Interviewer: The target is a DUF2190 family protein: MNNTHIVNPCGKAEFAAANAAYTNVAASAGTWNKGPDAVLVWATTNAYIEVGDSPTATSASTPIPANTIVLFKVPPGVTDTWSVSAIQIAANGTVYAKPINQG

The starting antibody Fv, numbered sequentially along each chain, is: VH: QVQLQESGPGLVKPSETLSLTCTVSGYSISKKNWWGWIRQPPGKGLEWIGSINHKGKTLYNPSLKTRVTISVDTSKNQFSLKLSSVTAADTAVYYCARALEPDPDTMRDHPHDFGIWGQGTMVTVSS VL: QSALTQPPSASGSPGQSVTISCTGTSSDLSEDSTVSWYQQHPGKAPKLMIYEDSERPSGVPDRFSGSKSGNTASLTVSGLQAEDEADYYCSSPLNPDTLVFGGGTKLTVL

In silico complex, binder last:
């Protein structure tokens, strides 16, 4: 089965990938200007993820499984900078994020 | 200088709603941060009630969740606590507090580390 | 009963070091959790002394130190002074964002 997700990574240096280490204390990856419409996210452990303006991930945020790329939409209301926040579900880890354009 | 001041009735009747307001001076409540309510019954330890952030997102102690509402009013630079259906067990000193401010150069927020506290207000539940 | 257990009291003489423990189950405190410590004098609001196991906020003297090993966190007060006589509380967010305080430890300076 071909499940290839072709993405358009934002090539400008200002949209470089970012990462952050999270514990039971939330961590934010990246500080990006508006422009990209989506972001690739994966984490080394199961984690709750929140994307937006000044996000803080909590147990009410979107859970993702470990080592799995998940595509998040950048919320359309961002007028300044945005980030990806992560907090552990059960174990410390690192979140990785890369802005992209889906078109 | 940042200051927090609790206000509200010191006496509440059983089964009614306890209502407190925290007035923040020297810092804008609309900046990225978390604000908490913590209580301490006389002679006893600290109990976290709940927290709210600058966008209105809330976290509540599960043991109180069905009775608690925390809200923020950015126009008044205030946040508030309502605790419904009170009993004598809700008699305590109630503190409002501000979490450690996020460092713009660090990757970590500290939403449960309260660095600035109000002086506390005693609320007694009595008939 | 708190998920974080502290001894109810501790004591030491001026100039000595005292360590206060904070113990949880392995699911409540581990290498994957963080612990904070608060000092509270009678009639006063708590003051944050340590966060993230060992970090001191600005203005907290370095004679206050924190550590964590296994499911036990420790606050050490070295060079005890009379003003260190207070109640001390540990705290940690569990599950992962329900904040819990330990039962508290009354520190007496003899």
């Amino acid at each position: 089965m071909n499940n290839t997700h072709i993405v358009n990574p934002c090539g400008k240096a200002e949209f470089a990938a970012a990462n952050a280490a999270y514990t039971n204390v939330a961590a934010s990856a990246g500080t990006w200007n508006k422009g990209p419409d989506a972001v690739l996210v994966w984490a080394t452990t199961n984690a709750y993820i929140e994307v937006g303006d000044s996000p803080t991930a909590t147990s009410a945020s979107t859970p993702i499984p470990a080592n799995t790329i998940v595509l998040f939409k950048v919320p359309p209301g961002v007028t300044d900078t945005w980030s990806v926040s992560a907090i552990q579900i059960a174990a410390n880890g690192t979140v990785y994020a890369k802005p992209i354009n889906q078109g | 200088q940042v200051q927090l001041q609790e206000s509200g009735p010191g006496l509440v009747k059983p089964s009614e709603t306890l209502s407190l307001t925290c007035t923040v001076s020297g810092y804008s409540i609309s900046k990225k941060n978390w604000w908490g309510w913590i209580r301490q019954p006389p002679g006893k330890g600290l109990e976290w009630i709940g927290s709210i952030n600058h966008k209105g997102k809330t976290l509540y102690n599960p043991s109180l969740k069905t009775r608690v509402t925390i809200s923020v009013d950015t126009s008044k630079n205030q946040f508030s606590l309502k605790l419904s259906s009170v009993t004598a067990a809700d008699t305590a000193v109630y503190y409002c507090a501000r979490a450690l401010e996020p460092d713009p150069d660090t990757m970590r927020d500290h939403p449960h580390d309260f660095g600035i506290w109000g002086q506390g207000t005693m609320v007694t539940v009595s008939s | 009963q708190s998920a974080l257990t502290q001894p109810p009291s501790a004591s030491g003489s001026p100039g000595q070091s005292v360590t206060i423990s904070c113990t949880g189950t392995s699911s409540d405190l581990s290498e994957d959790s963080t612990v904070s410590w608060y000092q509270q004098h009678p009639g006063k609001a708590p003051k944050l002394m340590i966060y993230e196991d060992s970090e001191r906020p600005s203005g907290v003297p370095d004679r206050f130190s924190g550590s964590k090993s296994g499911n036990t966190a420790s606050l050490t007060v070295s060079g005890l002074q009379a003003e260190d006589e207070a109640d001390y509380y540990c705290s940690s967010p569990l599950n992962p964002d329900t904040l819990v305080f330990g039962g508290g430890t009354k520190l007496t300076v003899l």

Designer: All structures here are computer models, and the effects on binding are predicted from them rather than measured.

Interviewer: Is the light E31->Y variant worth pursuing for binding?

Designer: No, it is predicted to bind worse than the start. E31, in CDR-L1, hydrogen-bonds through its backbone to target N92. Tyrosine could in principle do the same, but the variant has no reliable pose, so the cause is unclear. The start remains the incumbent.

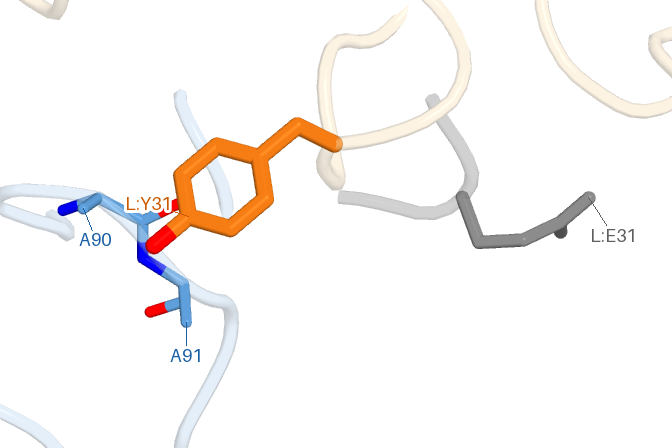
Light E31->Y overlaid on the earlier pose near target A90 and A91, with the old side chain gray, the new one orange and target residues blue. Here and below, any dashes link polar atoms that lie close in one sampled model; a bond that most other predictions lack is treated as absent in the text.

Interviewer: Weaker or stronger: the binder with light D97->E?

Designer: Weaker, by prediction. D97, in CDR-L3, hydrogen-bonds to both the backbone and side chain of target S59. Glutamate keeps the charge but reaches further, which may spoil that fit, though its placement is too uncertain to tell.

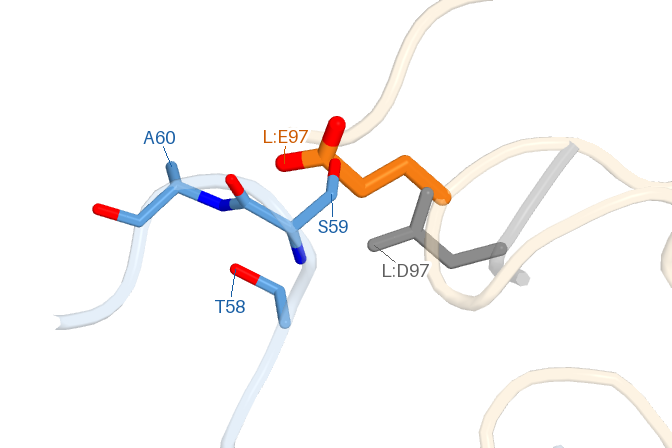
Light D97->E overlaid on the earlier pose, with target T58, S59 and A60.

Interviewer: Would light P96->V disrupt binding to the target?

Designer: No, it enhances predicted binding and becomes the incumbent. In CDR-L3, proline rests against target N24, Y48, I87 and Q88. Valine keeps N24 and I87, while light P93 stops packing against N24. That shrinking contact doesn't explain the gain; perhaps a branched hydrophobic group suits I87, or the loop settles better without the ring.

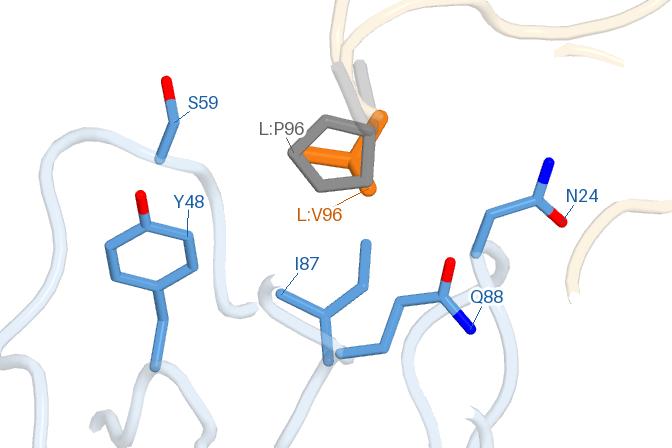
Light P96->V with target N24, Y48, S59, I87 and Q88.

Interviewer: Is light P93->M worth pursuing?

Designer: No, the model has it binding worse. The backbone bond from this CDR-L3 position to target N24 survives, but contacts shift elsewhere. Heavy K32 and H54 gain bonds to target S28 and S54 respectively, while heavy K57, heavy L59 and light D97 lose contacts along target T56 to S59. Proline may hold the loop in a shape that seats both chains well.

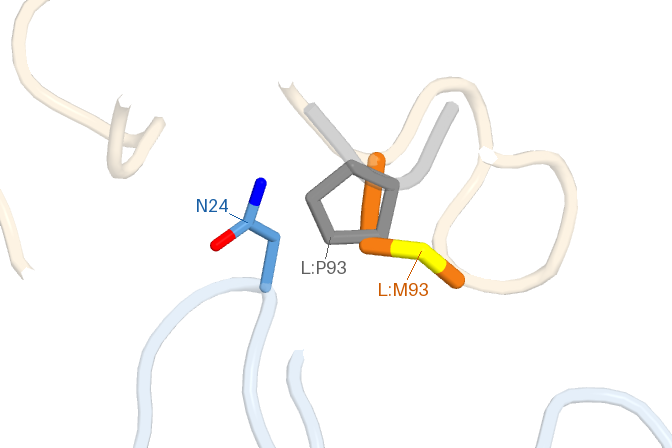
Light P93->M beside target N24.

Interviewer: And light P93->L, weaker or stronger?

Designer: Much weaker in the prediction, with no dependable pose to inspect. Leucine, like methionine, is larger than proline and leaves the backbone freer, so both results suggest that a compact, rigid residue best supports the bond to target N24. P93 stays.

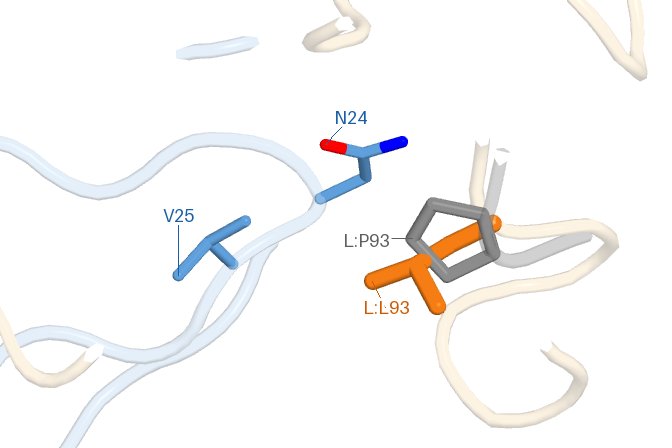
Light P93->L with target N24 and V25.

Interviewer: Would light D32->N disrupt binding?

Designer: No, binding is predicted to improve, and this is the new incumbent. In CDR-L1, both residues bond through their backbone to target Q88, lie against A91 and N92, and bond to the N92 backbone. Asparagine actually gives up a bond to the N92 side chain. My inference is that a neutral amide is easier to bury against this uncharged loop than a carboxylate.

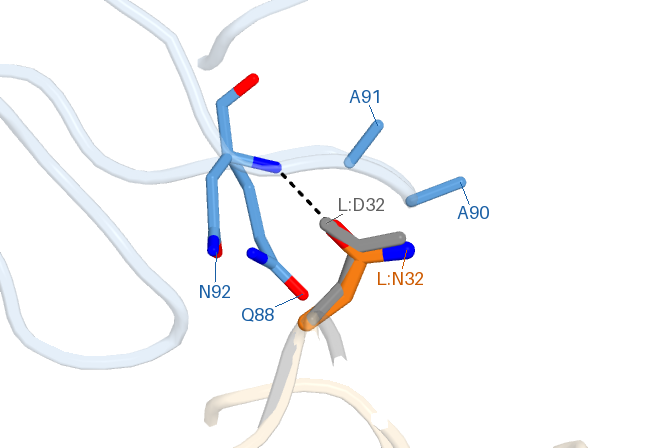
Light D32->N with target Q88, A90, A91 and N92.

Interviewer: Is the same swap at another position, light D97->N, worth pursuing?

Designer: No, it is expected to bind far worse. Asparagine retains the bond to the target S59 side chain, but loses the backbone bond and the packing against T58 and S59. Heavy K57 also comes away from T58. A short carboxylate, accepting hydrogen bonds on both oxygens, seems better suited here than an amide.

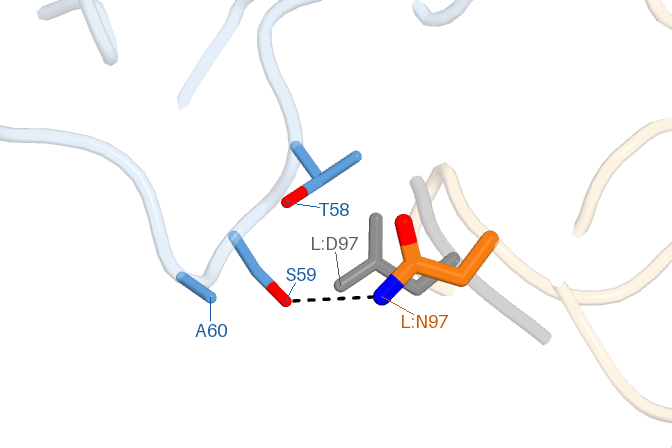
Light D97->N with target T58, S59 and A60.

Interviewer: Does light S33->I make the binder weaker or stronger?

Designer: Weaker, the model says. Serine in CDR-L1 only grazes target N24, whereas isoleucine packs against it, and light T34 gains contact with target T23. The added contact doesn't account for the loss, though a bulky hydrophobic group may be unwelcome beside polar N24.

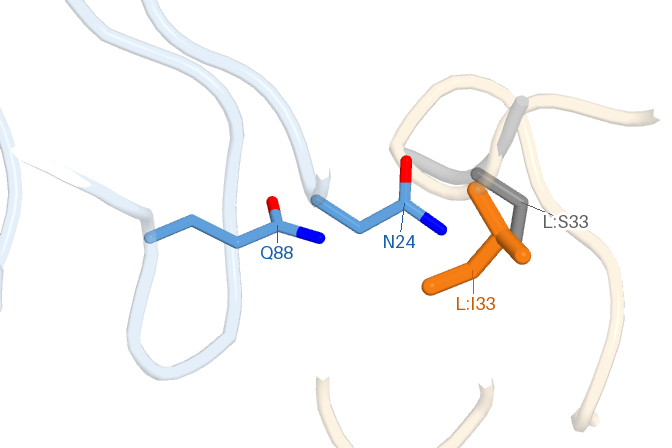
Light S33->I with target N24 and Q88.

Interviewer: Would heavy P111->R disrupt binding?

Designer: No, it strengthens predicted binding and joins the incumbent. The CDR-H3 proline has no lasting contact with the target, while arginine reaches the backbone of target A57 with a hydrogen bond. Its neighbors adjust: heavy D109 trades target T56 for packing against A26, heavy K57 gains a bond to T56, and heavy K32 loses its bond to the P55 backbone. A long donor side chain plausibly exploits a carbonyl that proline cannot.

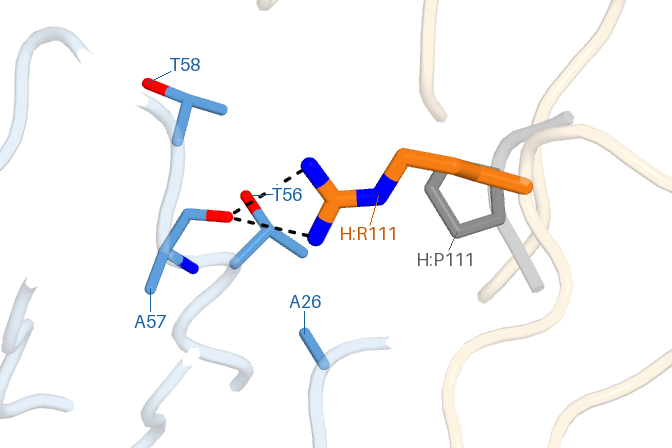
Heavy P111->R with target A26, T56, A57 and T58.

Interviewer: Is light N32->L worth pursuing for binding?

Designer: No, predicted binding is far worse, and the model cannot place this variant with confidence. Leucine is close to asparagine in size, but has no polar group to bond to the target N92 backbone, which may be part of the problem.

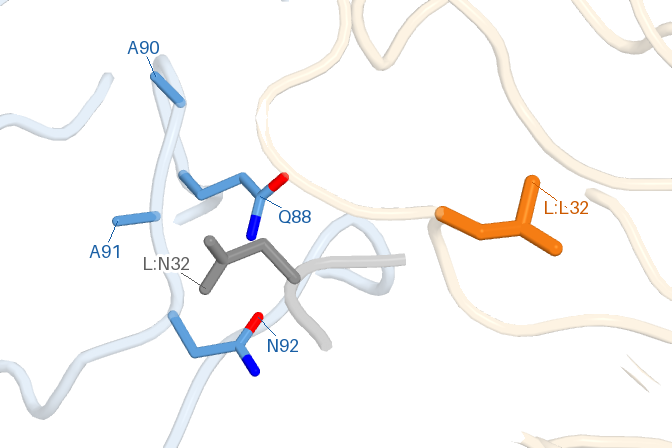
Light N32->L overlaid on the earlier pose, with target Q88, A90, A91 and N92.

Interviewer: Weaker or stronger with heavy M107->F?

Designer: Neither; the prediction is about level. Methionine in CDR-H3 only brushes target A26, A27 and S28. Phenylalanine packs against S28 and pairs with it backbone to backbone, and heavy K32 gains a bond to target S54. These additions bring no clear benefit, so the incumbent keeps methionine.

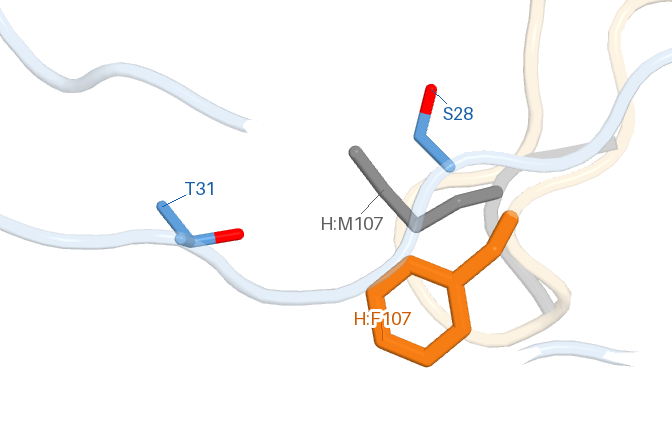
Heavy M107->F with target S28 and T31.

Interviewer: Would light T34->G disrupt binding?

Designer: Yes, severely, according to the model. T34, in CDR-L1, bonds to target N24 through both backbone and side chain, and leans on V25. Glycine keeps only the backbone bond. Light N32 gains a bond to target N92, but light P93 loses its bond to N24 and heavy K57 its bond to T56. Threonine's hydroxyl and methyl appear well matched to this adjoining polar and hydrophobic pair.

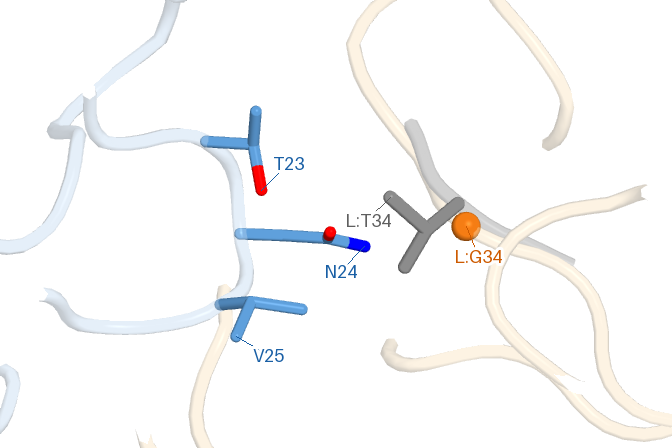
Light T34->G with target T23, N24 and V25.

Interviewer: With heavy R111 now in place, is light D97->N worth pursuing?

Designer: No, it is again predicted to bind far worse. Aspartate bonds to the backbone and side chain of target S59 and packs against it, while asparagine now makes only glancing contact with T58 and S59. The preference for aspartate holds in both backgrounds.

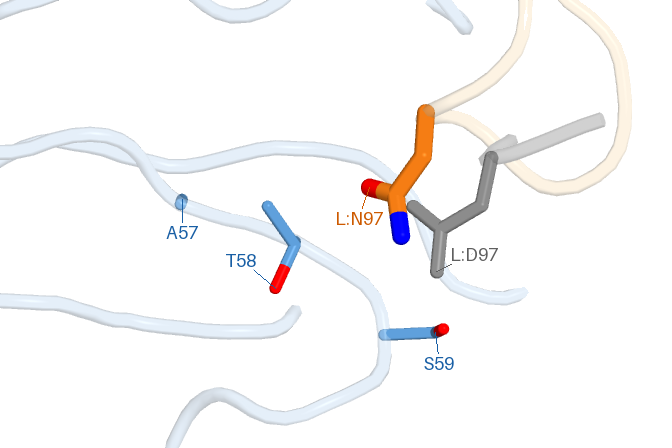
Light D97->N with target A57, T58 and S59.

Interviewer: What about light T34->Y, weaker or stronger?

Designer: Weaker by prediction, though the drop is smaller than with glycine. Tyrosine keeps the backbone bond to target N24 and covers T23 and V25, and light N32 gains a bond to target N92. Like glycine, however, it lacks the side-chain bond to N24. Packing probably makes up only in part for a hydroxyl at the right distance.

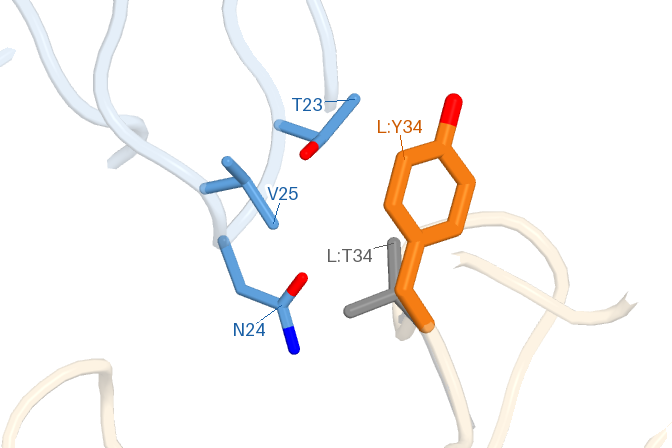
Light T34->Y with target T23, N24 and V25.

Interviewer: Would light N32->S disrupt binding?

Designer: Yes, the predicted loss is large. Serine holds the backbone bond to target Q88 but loses the packing against A91 and N92 and the bond to the N92 backbone. Light E31 also lets go of N92. Serine is polar, but apparently too short to span the gap.

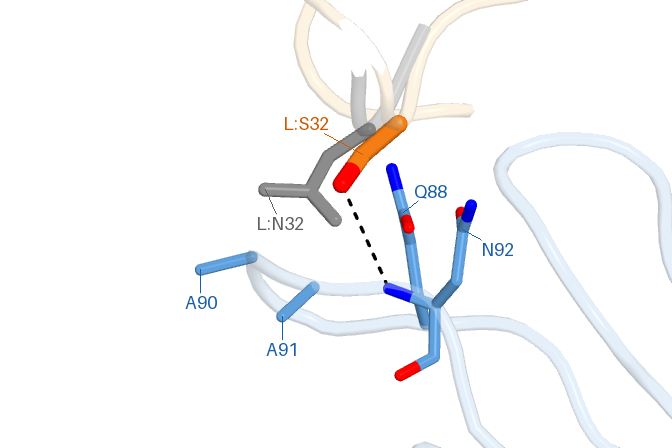
Light N32->S with target Q88, A90, A91 and N92.

Interviewer: Is the reversal, light N32->D, worth pursuing on this incumbent?

Designer: No, it is computed to bind far worse. Aspartate makes all of asparagine's contacts and restores the bond to the target N92 side chain, so the contacts alone don't explain it. The direction agrees with the earlier swap, and again suggests a cost to burying charge here.

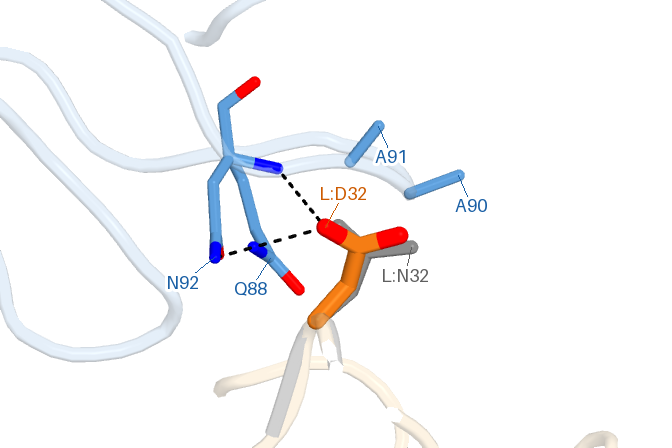
Light N32->D with target Q88, A90, A91 and N92.

Interviewer: Weaker or stronger: the binder with heavy D109->N?

Designer: Stronger in the model, making it the incumbent. This CDR-H3 position keeps its backbone pairing with target A26, though it no longer packs there. Heavy R108 now rests against target A27, heavy H110 against V25, and heavy K32 bonds to S54, while heavy K57 loses a bond to T56. Removing the charge may let the loop lie closer to this largely hydrophobic stretch.

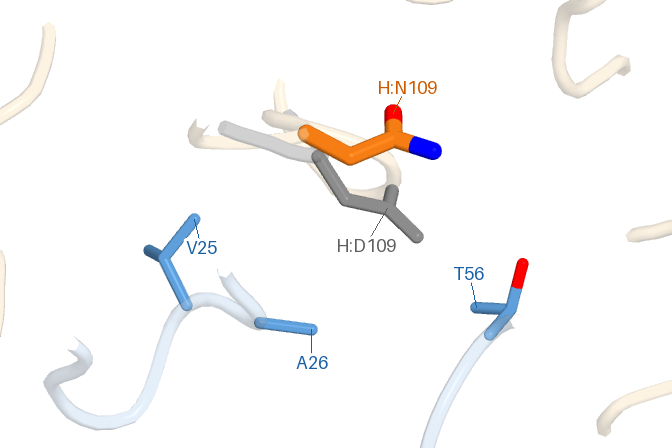
Heavy D109->N with target V25, A26 and T56.

Interviewer: Would light N32->F disrupt binding?

Designer: Yes, predicted binding falls sharply. Phenylalanine keeps the backbone bond to target Q88 and the packing against A91 and N92, but its ring cannot bond to the N92 backbone. Light E31 also loses its bond to N92, and light V96 its contact with Q88. Hydrophobic bulk seems a poor substitute for the amide.

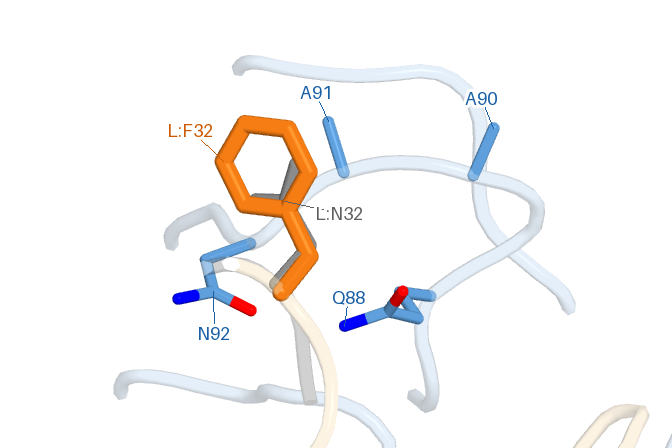
Light N32->F with target Q88, A90, A91 and N92.

Interviewer: Which design is best overall?

Designer: The one carrying light P96->V + light D32->N + heavy P111->R + heavy D109->N. It is predicted to bind far better than the start, with a confidently modelled interface.

Its sequence is: VH: QVQLQESGPGLVKPSETLSLTCTVSGYSISKKNWWGWIRQPPGKGLEWIGSINHKGKTLYNPSLKTRVTISVDTSKNQFSLKLSSVTAADTAVYYCARALEPDPDTMRNHRHDFGIWGQGTMVTVSS VL: QSALTQPPSASGSPGQSVTISCTGTSSDLSENSTVSWYQQHPGKAPKLMIYEDSERPSGVPDRFSGSKSGNTASLTVSGLQAEDEADYYCSSPLNVDTLVFGGGTKLTVL

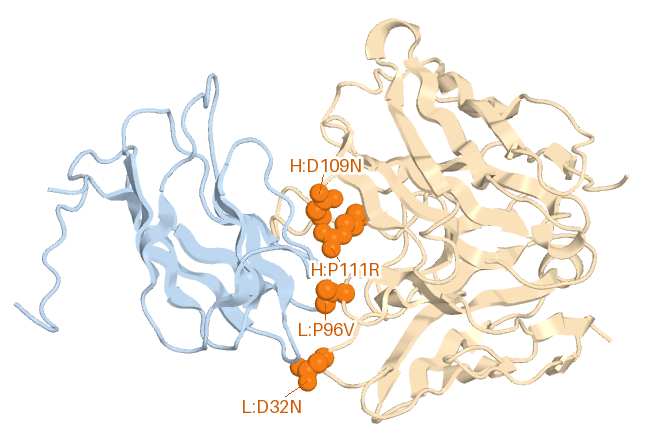
The whole final complex, with the target pale blue, the binder pale orange and the side chains that differ from the start as orange spheres.

Interviewer: So what does this target want from a binder?

Designer: The predictions favor closely fitted hydrogen bonds, many involving backbone, with modest packing around them. On the light chain, they favor asparagine at 32 against target A91 and N92, threonine at 34 for N24 and V25, and aspartate at 97 for S59. They also prefer proline at 93 beside N24, and valine at 96 against N24, I87 and Q88.

On the heavy chain, they favor neutral asparagine at 109, pairing with the target A26 backbone, and arginine at 111, reaching the A57 backbone. Position 107, by target S28, accepts methionine or phenylalanine. Heavy K57's salt bridge to target E50, and the packing of heavy W34 and L59 against T56 and T58, also feature in the final model, though no change tests them.

The predictions argue against large hydrophobic or aromatic replacements at light 31 to 34 and 93, and against trimming light 32 or 34. Charge needs judging site by site: aspartate is disfavored at light 32 and heavy 109, yet preferred to both asparagine and glutamate at light 97. Extra contact alone is no guarantee of better predicted binding.